# Side-chain requirements for a nanobody against an RNase A-like domain

The site considered here, on an RNase A-like domain-containing protein from Enterobacterales, poses a mixed chemical problem. Its strands expose hydrophobic and aromatic side chains, while the surrounding loops present lysines, histidines and bare backbone. A binder must cover the former without leaving the polar groups of either protein short of partners. All structures are generated by a model, and all binding effects are predicted from those structures rather than measured.

Target sequence: MGQLKLLEHESIAGAKGGGHTIAKHVAKSSEELLERLARSPGLQSASTFTDLRTAEYAISRALRVNHSLIKHWAQQPASANVLELTYQAGKAVGFGYRQGGAIQLTSNSVRVVLLKKIYNGKPYYILTAYPIIR

Starting nanobody: QVQLQESGGGLVQAGGSLRLSCAASGSISGMLLLGWYRQAPGKQRELVAHSFEGAPPDYADSVKGRFTISRDNAKNTVYLQMNSLKPEDTAVYYCNAIRDLGGRPIYDYWGQGTQVTVSS

Predicted starting complex, target first:
């Protein structure tokens, strides 16, 4: 079965990329996540997939499980500009921290945010994805 | 909570230029996406431009080369410079911002729109 190539959804231009998944949510250290929270007091959590392979697996599963929802959303001209998806992976996909917290929290679930835009033959572009921290 | 307010619309002759502004009531730094959309009478709302922090902007084919999206994070303002305007560009133009706070639902903010009318 073909696997998601997350890099295809992110801009190659610039140091931080156009999509935010790899730049903010893949293979980040605890230190990087805590620094991100410190810089952004309004951010409620910061999280990372363990690595790119885990991210692509988890996101691919989220897209596959939500295929009918994505198709319906993409076909509706008046539907919202973005679609937020969740997926329960059944195993750890990453970890993160709450704003103001020092306890590392493991996450078994994924949020994927799609933008309604035709990209690489699909009716959507992956704007960001990350493990959910509750 | 972020409020978006567009300005700069108006009547202009074909070939002319306008600059739209979208003022945000809060910081636009770190927004997941900033964009401009438009809706002509009897048509569906369509993308005009997206601005990504740290990456090149994206444009609809119909405006590529004529329109430029930009931002001023210090002023919390997004701009759309529209050159070489055509009657087909007549529409209400809407500013859009997407915010992701990590542990909450994605916030999708829209302005009220500003009318652009391009006459022959």

Numbering is sequential along each chain and follows no antibody scheme. Each step modifies the parent, meaning the best design so far. Changed residues always belong to the binder.

## 1. G30→S/L33→I/D100→N

In CDR1, G30 has no stable contact and L33 rests on target L115 and L127. In CDR3, D100 packs against target Y130 and hydrogen-bonds to it. Introducing G30→S/L33→I/D100→N sharply lowers predicted affinity. The variant has no reliable binding pose, and the loss cannot be assigned to any one change.

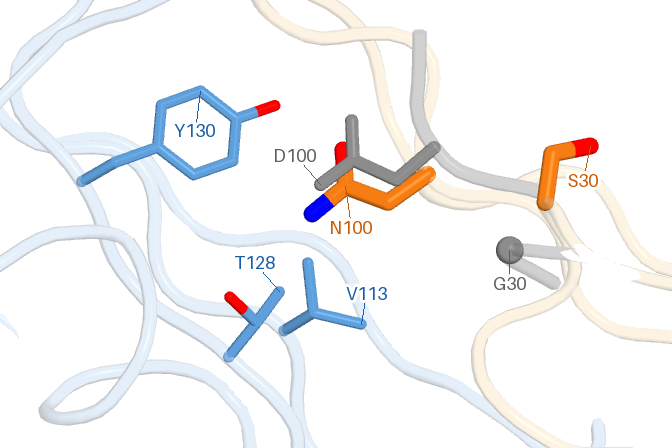
D100→N and G30→S overlaid on the parent's pose near target V113, T128 and Y130, with old side chains gray, new ones orange and target residues blue. Throughout, dashed lines are the polar contacts of just the one model drawn; the discussion ignores those that don't recur across predictions.

## 2. F52→L/G102→S

F52, in CDR2, lies against target G18 and L127, while the backbone of G102, in CDR3, hydrogen-bonds to target S45, R111 and Y130. F52→L/G102→S is predicted to make the binder neither tighter nor looser. L52 meets target G19, and S102 retains the S45 bond and packs on Y130. Binder N96 loses its bond to target N81, but binder E53 gains a salt bridge to target K24, so gains may offset losses.

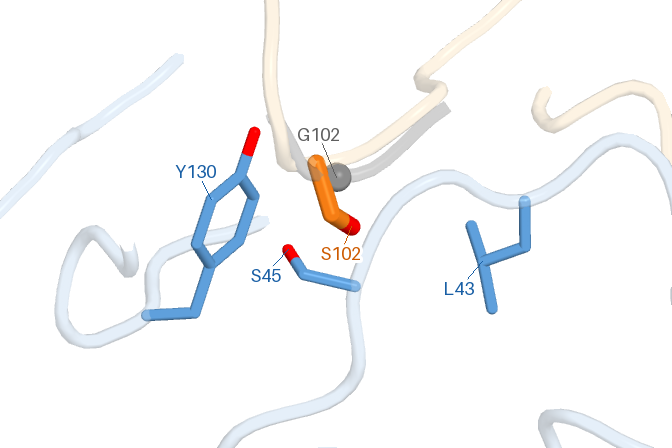
G102→S beside target L43, S45 and Y130.

## 3. L101→D

L101, in CDR3, forms a backbone-to-backbone hydrogen bond with target Q44. With L101→D, the parent is expected to be matched as a binder. The bond persists, although binder G102 loses its bonds to target R111 and Y130. A main-chain interaction plausibly explains why a charged side chain can replace a hydrophobic one.

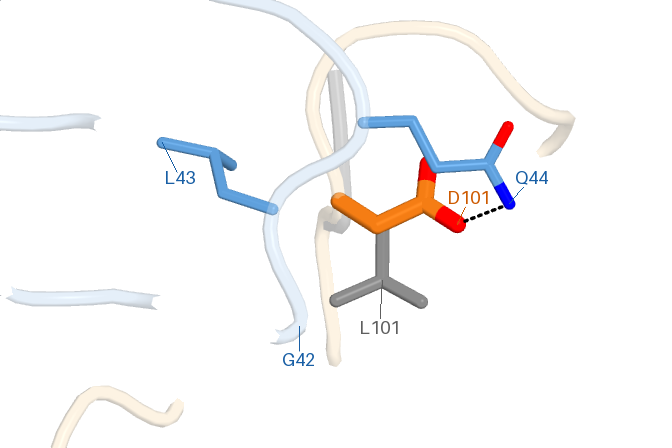
L101→D beside target G42, L43 and Q44.

## 4. G54→N/A55→E/D100→M

G54 and A55, in CDR2, graze target A13, with A55 also brushing S11 and G18; D100 bonds to target Y130. In silico, the G54→N/A55→E/D100→M variant's affinity declines steeply. No dependable pose emerges. Crowding in CDR2 and removal of the carboxylate are both possible causes.

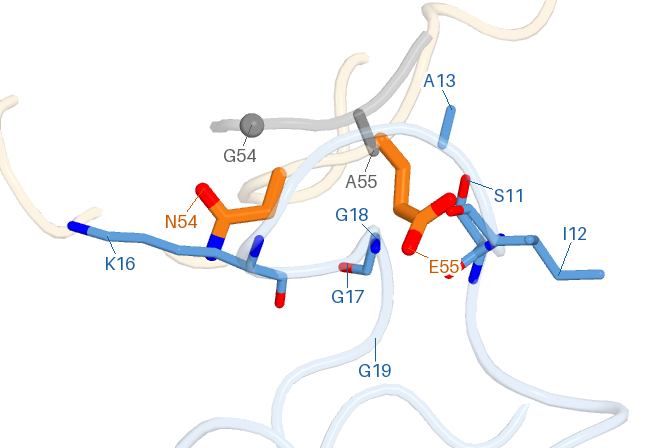
G54→N and A55→E overlaid on the parent's pose near target S11, A13 and G18.

## 5. I98→Y/G102→R

I98, in CDR3, contacts target V82, and the G102 backbone bonds to target S45, R111 and Y130. Predicted affinity for the I98→Y/G102→R variant falls far below the parent's. Its placement is uncertain. Tyrosine may be too large beside V82, or arginine may be repelled by target R36 and R111.

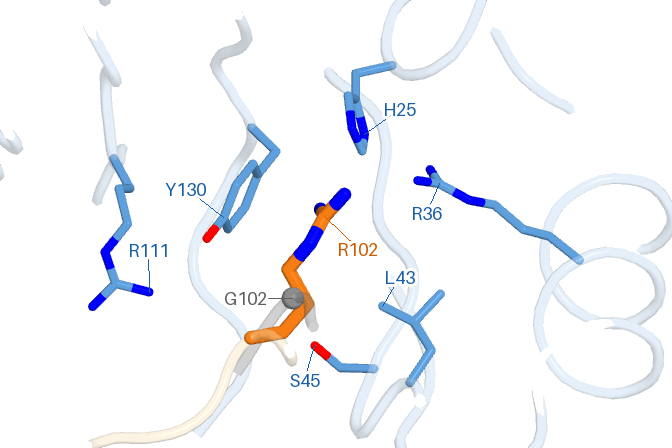
G102→R near target H25, R36 and R111.

## 6. D100→G

D100→G removes the side chain that packs against and bonds to target Y130. Introducing it greatly reduces predicted affinity. The model finds no convincing pose. This single change shows that D100 matters in itself, probably because its carboxylate anchors CDR3 at the tyrosine hydroxyl, and its loss could account for steps 1 and 4.

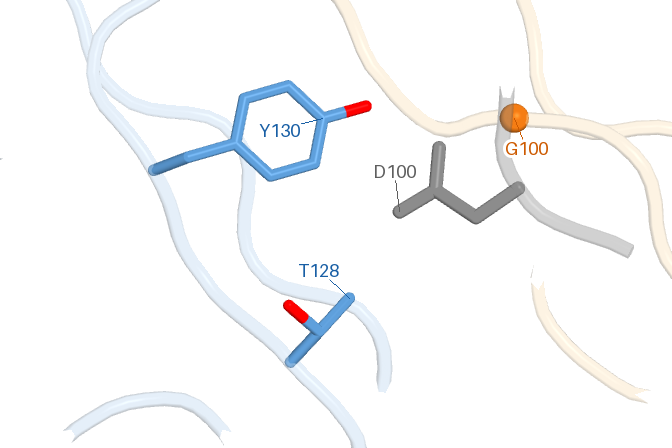
D100→G beside target T128 and Y130.

## 7. L32→I/G103→Y/R104→Q

L32, in CDR1, covers target L127 and T128. In CDR3, the G103 backbone bonds to target S45 and R104 leans on target Q44. L32→I/G103→Y/R104→Q leaves modelled binding about as tight as before. I32 keeps L127, while Y103 and Q104 both lie against Q44, suggesting that this part of CDR3 has room for varied side chains.

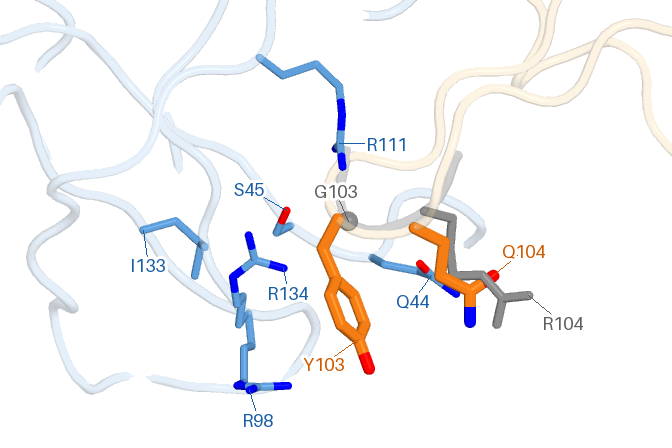
G103→Y and R104→Q near target Q44, S45 and R111.

## 8. D100→F/R104→Q

D100→F/R104→Q alters the residues facing target Y130 and Q44, respectively. If it goes ahead, the parent is predicted to remain much the better binder. The variant lacks a credible pose. Since Q104 is tolerated in step 7, the likelier cause is F100, whose ring cannot reproduce the aspartate's hydrogen bond.

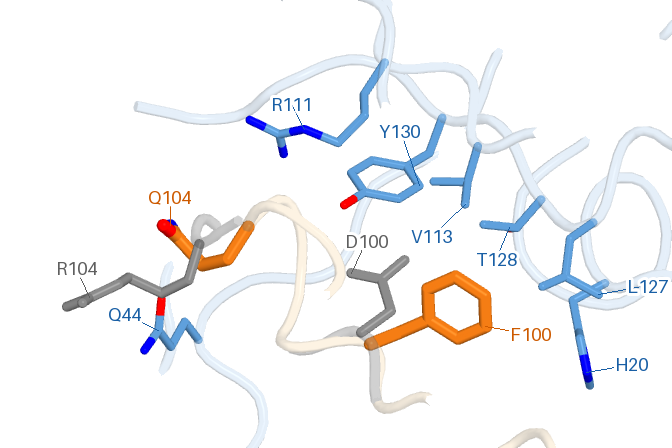
D100→F and R104→Q overlaid on the parent's pose near target Q44, L127 and Y130.

## 9. G102→Q

G102→Q adds a side chain where only backbone bonds to target S45, R111 and Y130. In silico, affinity improves over the parent. Q102 keeps the S45 bond, packs against Y130 and hydrogen-bonds to target R36. Glutamine seems to combine a reach that serine lacks with a neutral amide suited to these basic surroundings. This variant becomes the parent.

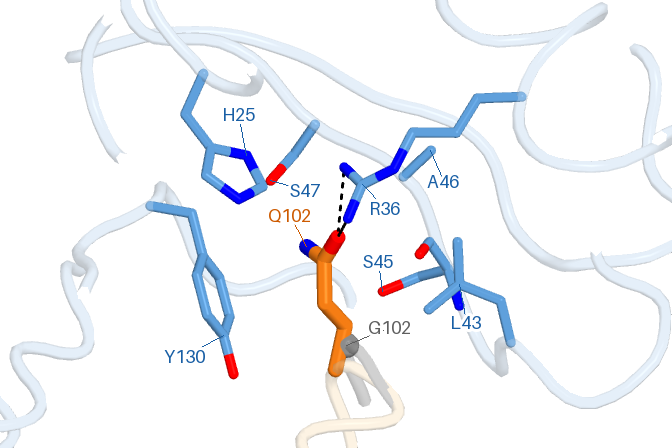
G102→Q among target R36, S45 and Y130.

## 10. Q102→G/R104→G

Q102 engages target R36, S45 and Y130, whereas R104 now only skims target Q44, E84 and R111. Predicted affinity for the Q102→G/R104→G variant stays about the same. G102 retains just the S45 bond, but the G104 backbone bonds to Q44 and R111, perhaps compensating for the missing glutamine. The parent keeps Q102.

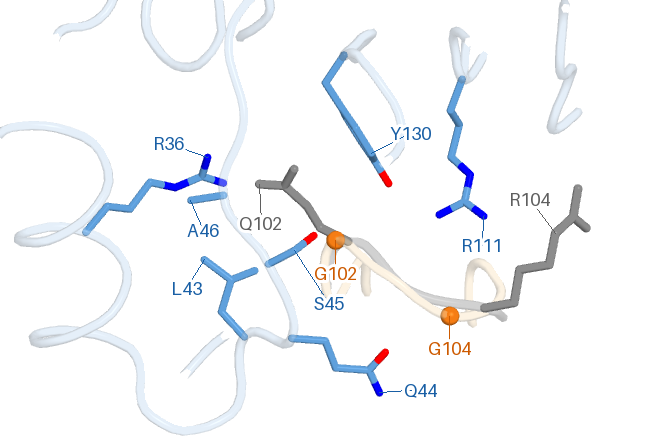
Q102→G and R104→G near target R36, Q44, S45 and R111.

## 11. H50→F/R104→M

H50, in CDR2, sits on target L115, and R104 makes only glancing contacts. Introducing H50→F/R104→M leaves predicted affinity essentially unchanged. F50 covers target L115 and K117, while M104 packs on target Q44 and bonds to R111 through its backbone. Either ring apparently serves to cover the leucine.

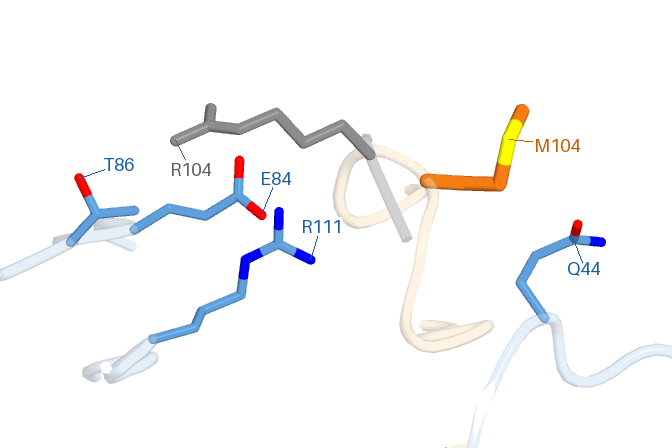
R104→M near target Q44, E84 and R111.

## 12. L32→V/H50→D/L101→G

L32 contacts target L127 and T128, H50 contacts target L115, and L101 pairs with the backbone of target Q44. L32→V/H50→D/L101→G is expected to make a far looser binder. No pose can be trusted. A shorter L32, a charge against L115 or a more flexible CDR3 could each be responsible.

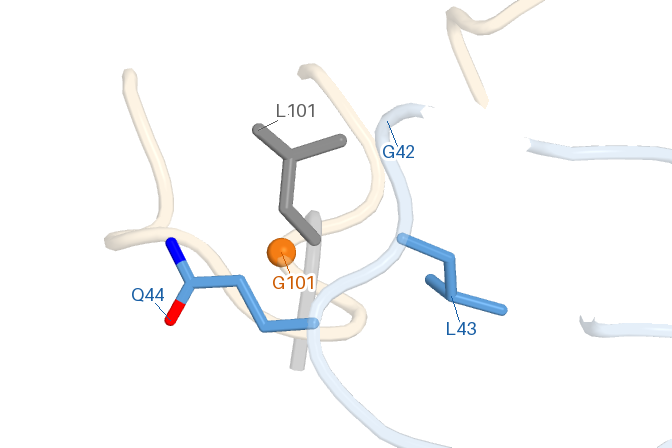
L101→G overlaid on the parent's pose near target G42, L43 and Q44.

## 13. I106→V/D108→N

In CDR3, I106 packs against target E84 and V113, and D108 scarcely reaches target N81. With I106→V/D108→N, the parent is predicted to be outperformed. V106 stays against E84 and bonds to it through the backbone, while N108 hydrogen-bonds to N81. An amide, able both to donate and to accept, may suit N81 better than a carboxylate, although the two changes are not separated. Both are carried forward.

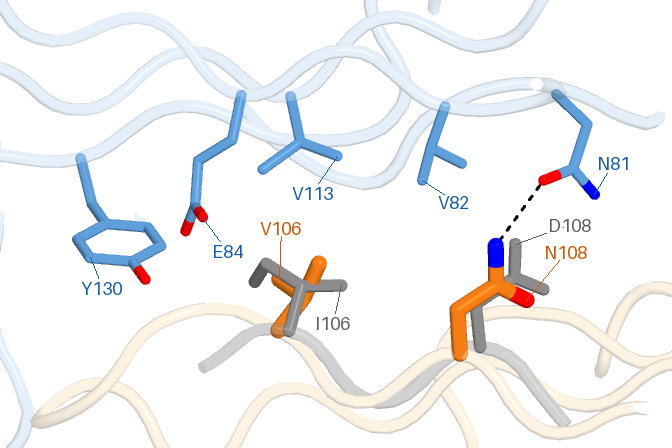
I106→V and D108→N near target N81, E84 and V113.

## 14. P56→V/N96→Y/D100→L

P56, in CDR2, rests on target G14 and A15. N96, in CDR3, bonds to target N81, and D100 to target Y130. In silico, the P56→V/N96→Y/D100→L variant's affinity drops markedly. V56 gains a backbone bond to A15, but Y96 merely packs on N81, and L100 shifts to target L127 and T128. Hydrophobic contact appears a poor substitute for the two lost hydrogen bonds.

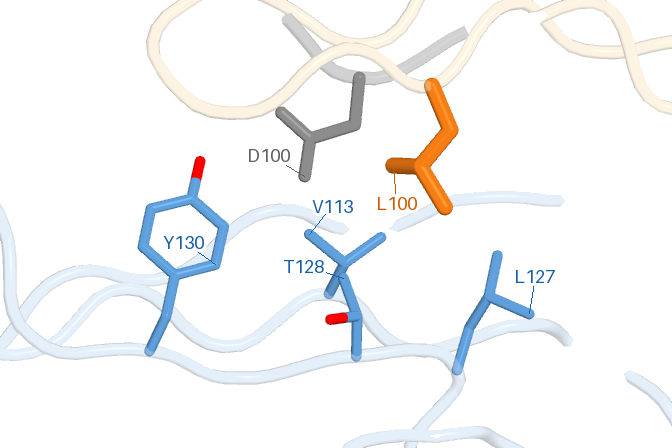
D100→L near target L127, T128 and Y130.

## 15. L101→R

L101 still pairs with the backbone of target Q44. Predicted affinity for the L101→R variant holds level. R101 preserves that bond and packs against Q44. Together with step 3, this suggests that charge matters little here.

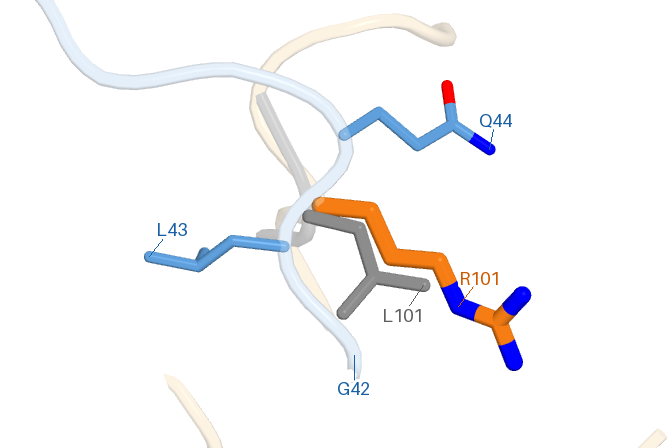
L101→R beside target G42, L43 and Q44.

## 16. P56→R/P57→T/R104→G

P56 lies on target G14 and A15, P57 has no persistent contact, and R104 touches target Q44. Introducing P56→R/P57→T/R104→G raises predicted affinity. R56 hydrogen-bonds to target S11 and H20 and to the backbone of G17 and G18. T57 makes no lasting contact, and the G104 backbone bonds to target R111. Arginine's several donors plausibly suit the glycine-rich loop, but its contribution is not isolated. All three changes are kept.

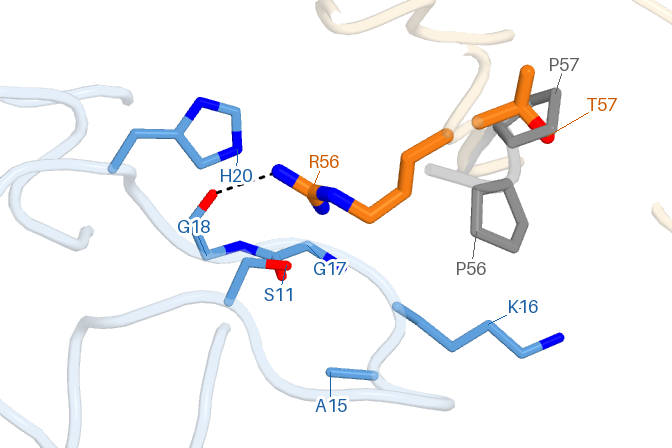
P56→R and P57→T, with the old binder overlaid on the new pose, near target S11, G17, G18 and H20.

## The resulting design

The best design carries P56→R/P57→T/G102→Q/R104→G/I106→V/D108→N. It is predicted to bind far better than the starting nanobody, and its interface is modelled with confidence.

Final sequence: QVQLQESGGGLVQAGGSLRLSCAASGSISGMLLLGWYRQAPGKQRELVAHSFEGARTDYADSVKGRFTISRDNAKNTVYLQMNSLKPEDTAVYYCNAIRDLQGGPVYNYWGQGTQVTVSS

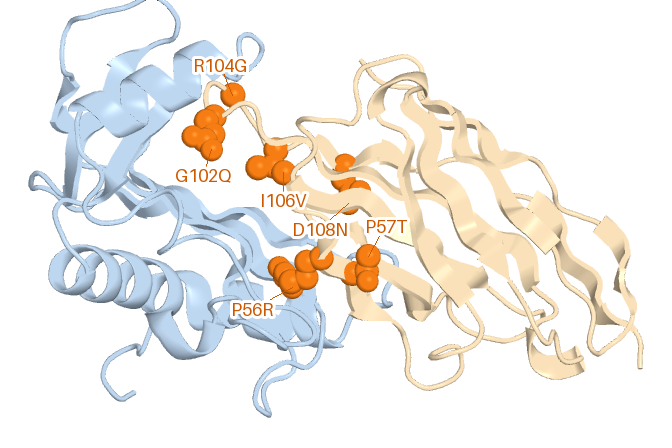
The whole final complex, with the target pale blue, the binder pale orange and side chains that differ from the start as orange spheres.

## What the predictions favor

The clearest preference is for aspartate at binder position 100, facing target Y130. Every variant lacking it fares far worse, though only glycine is tested alone. Glutamine is favored at 102, where it packs on Y130 and finds a polar partner: target R36 initially, H25 in the final model.

Elsewhere, the predictions favor hydrophobic or ring side chains at binder 32, 33, 50 and 52 over target L115 and L127, with I98 against target V82. Around this patch, binder Y37, N96 and N108 hydrogen-bond to target N81, R56 bonds to the glycine-rich loop, and E53 and D58 form salt bridges with target K24 and K117. Binder positions 101, 104 and 106 bond through their backbone, and the first two accept diverse side chains.

Replacing D100 is the main thing to avoid. Enlarging I98, placing arginine at 102, putting an acid at 50 and shortening L32 also warrant caution, although each appears only alongside other changes.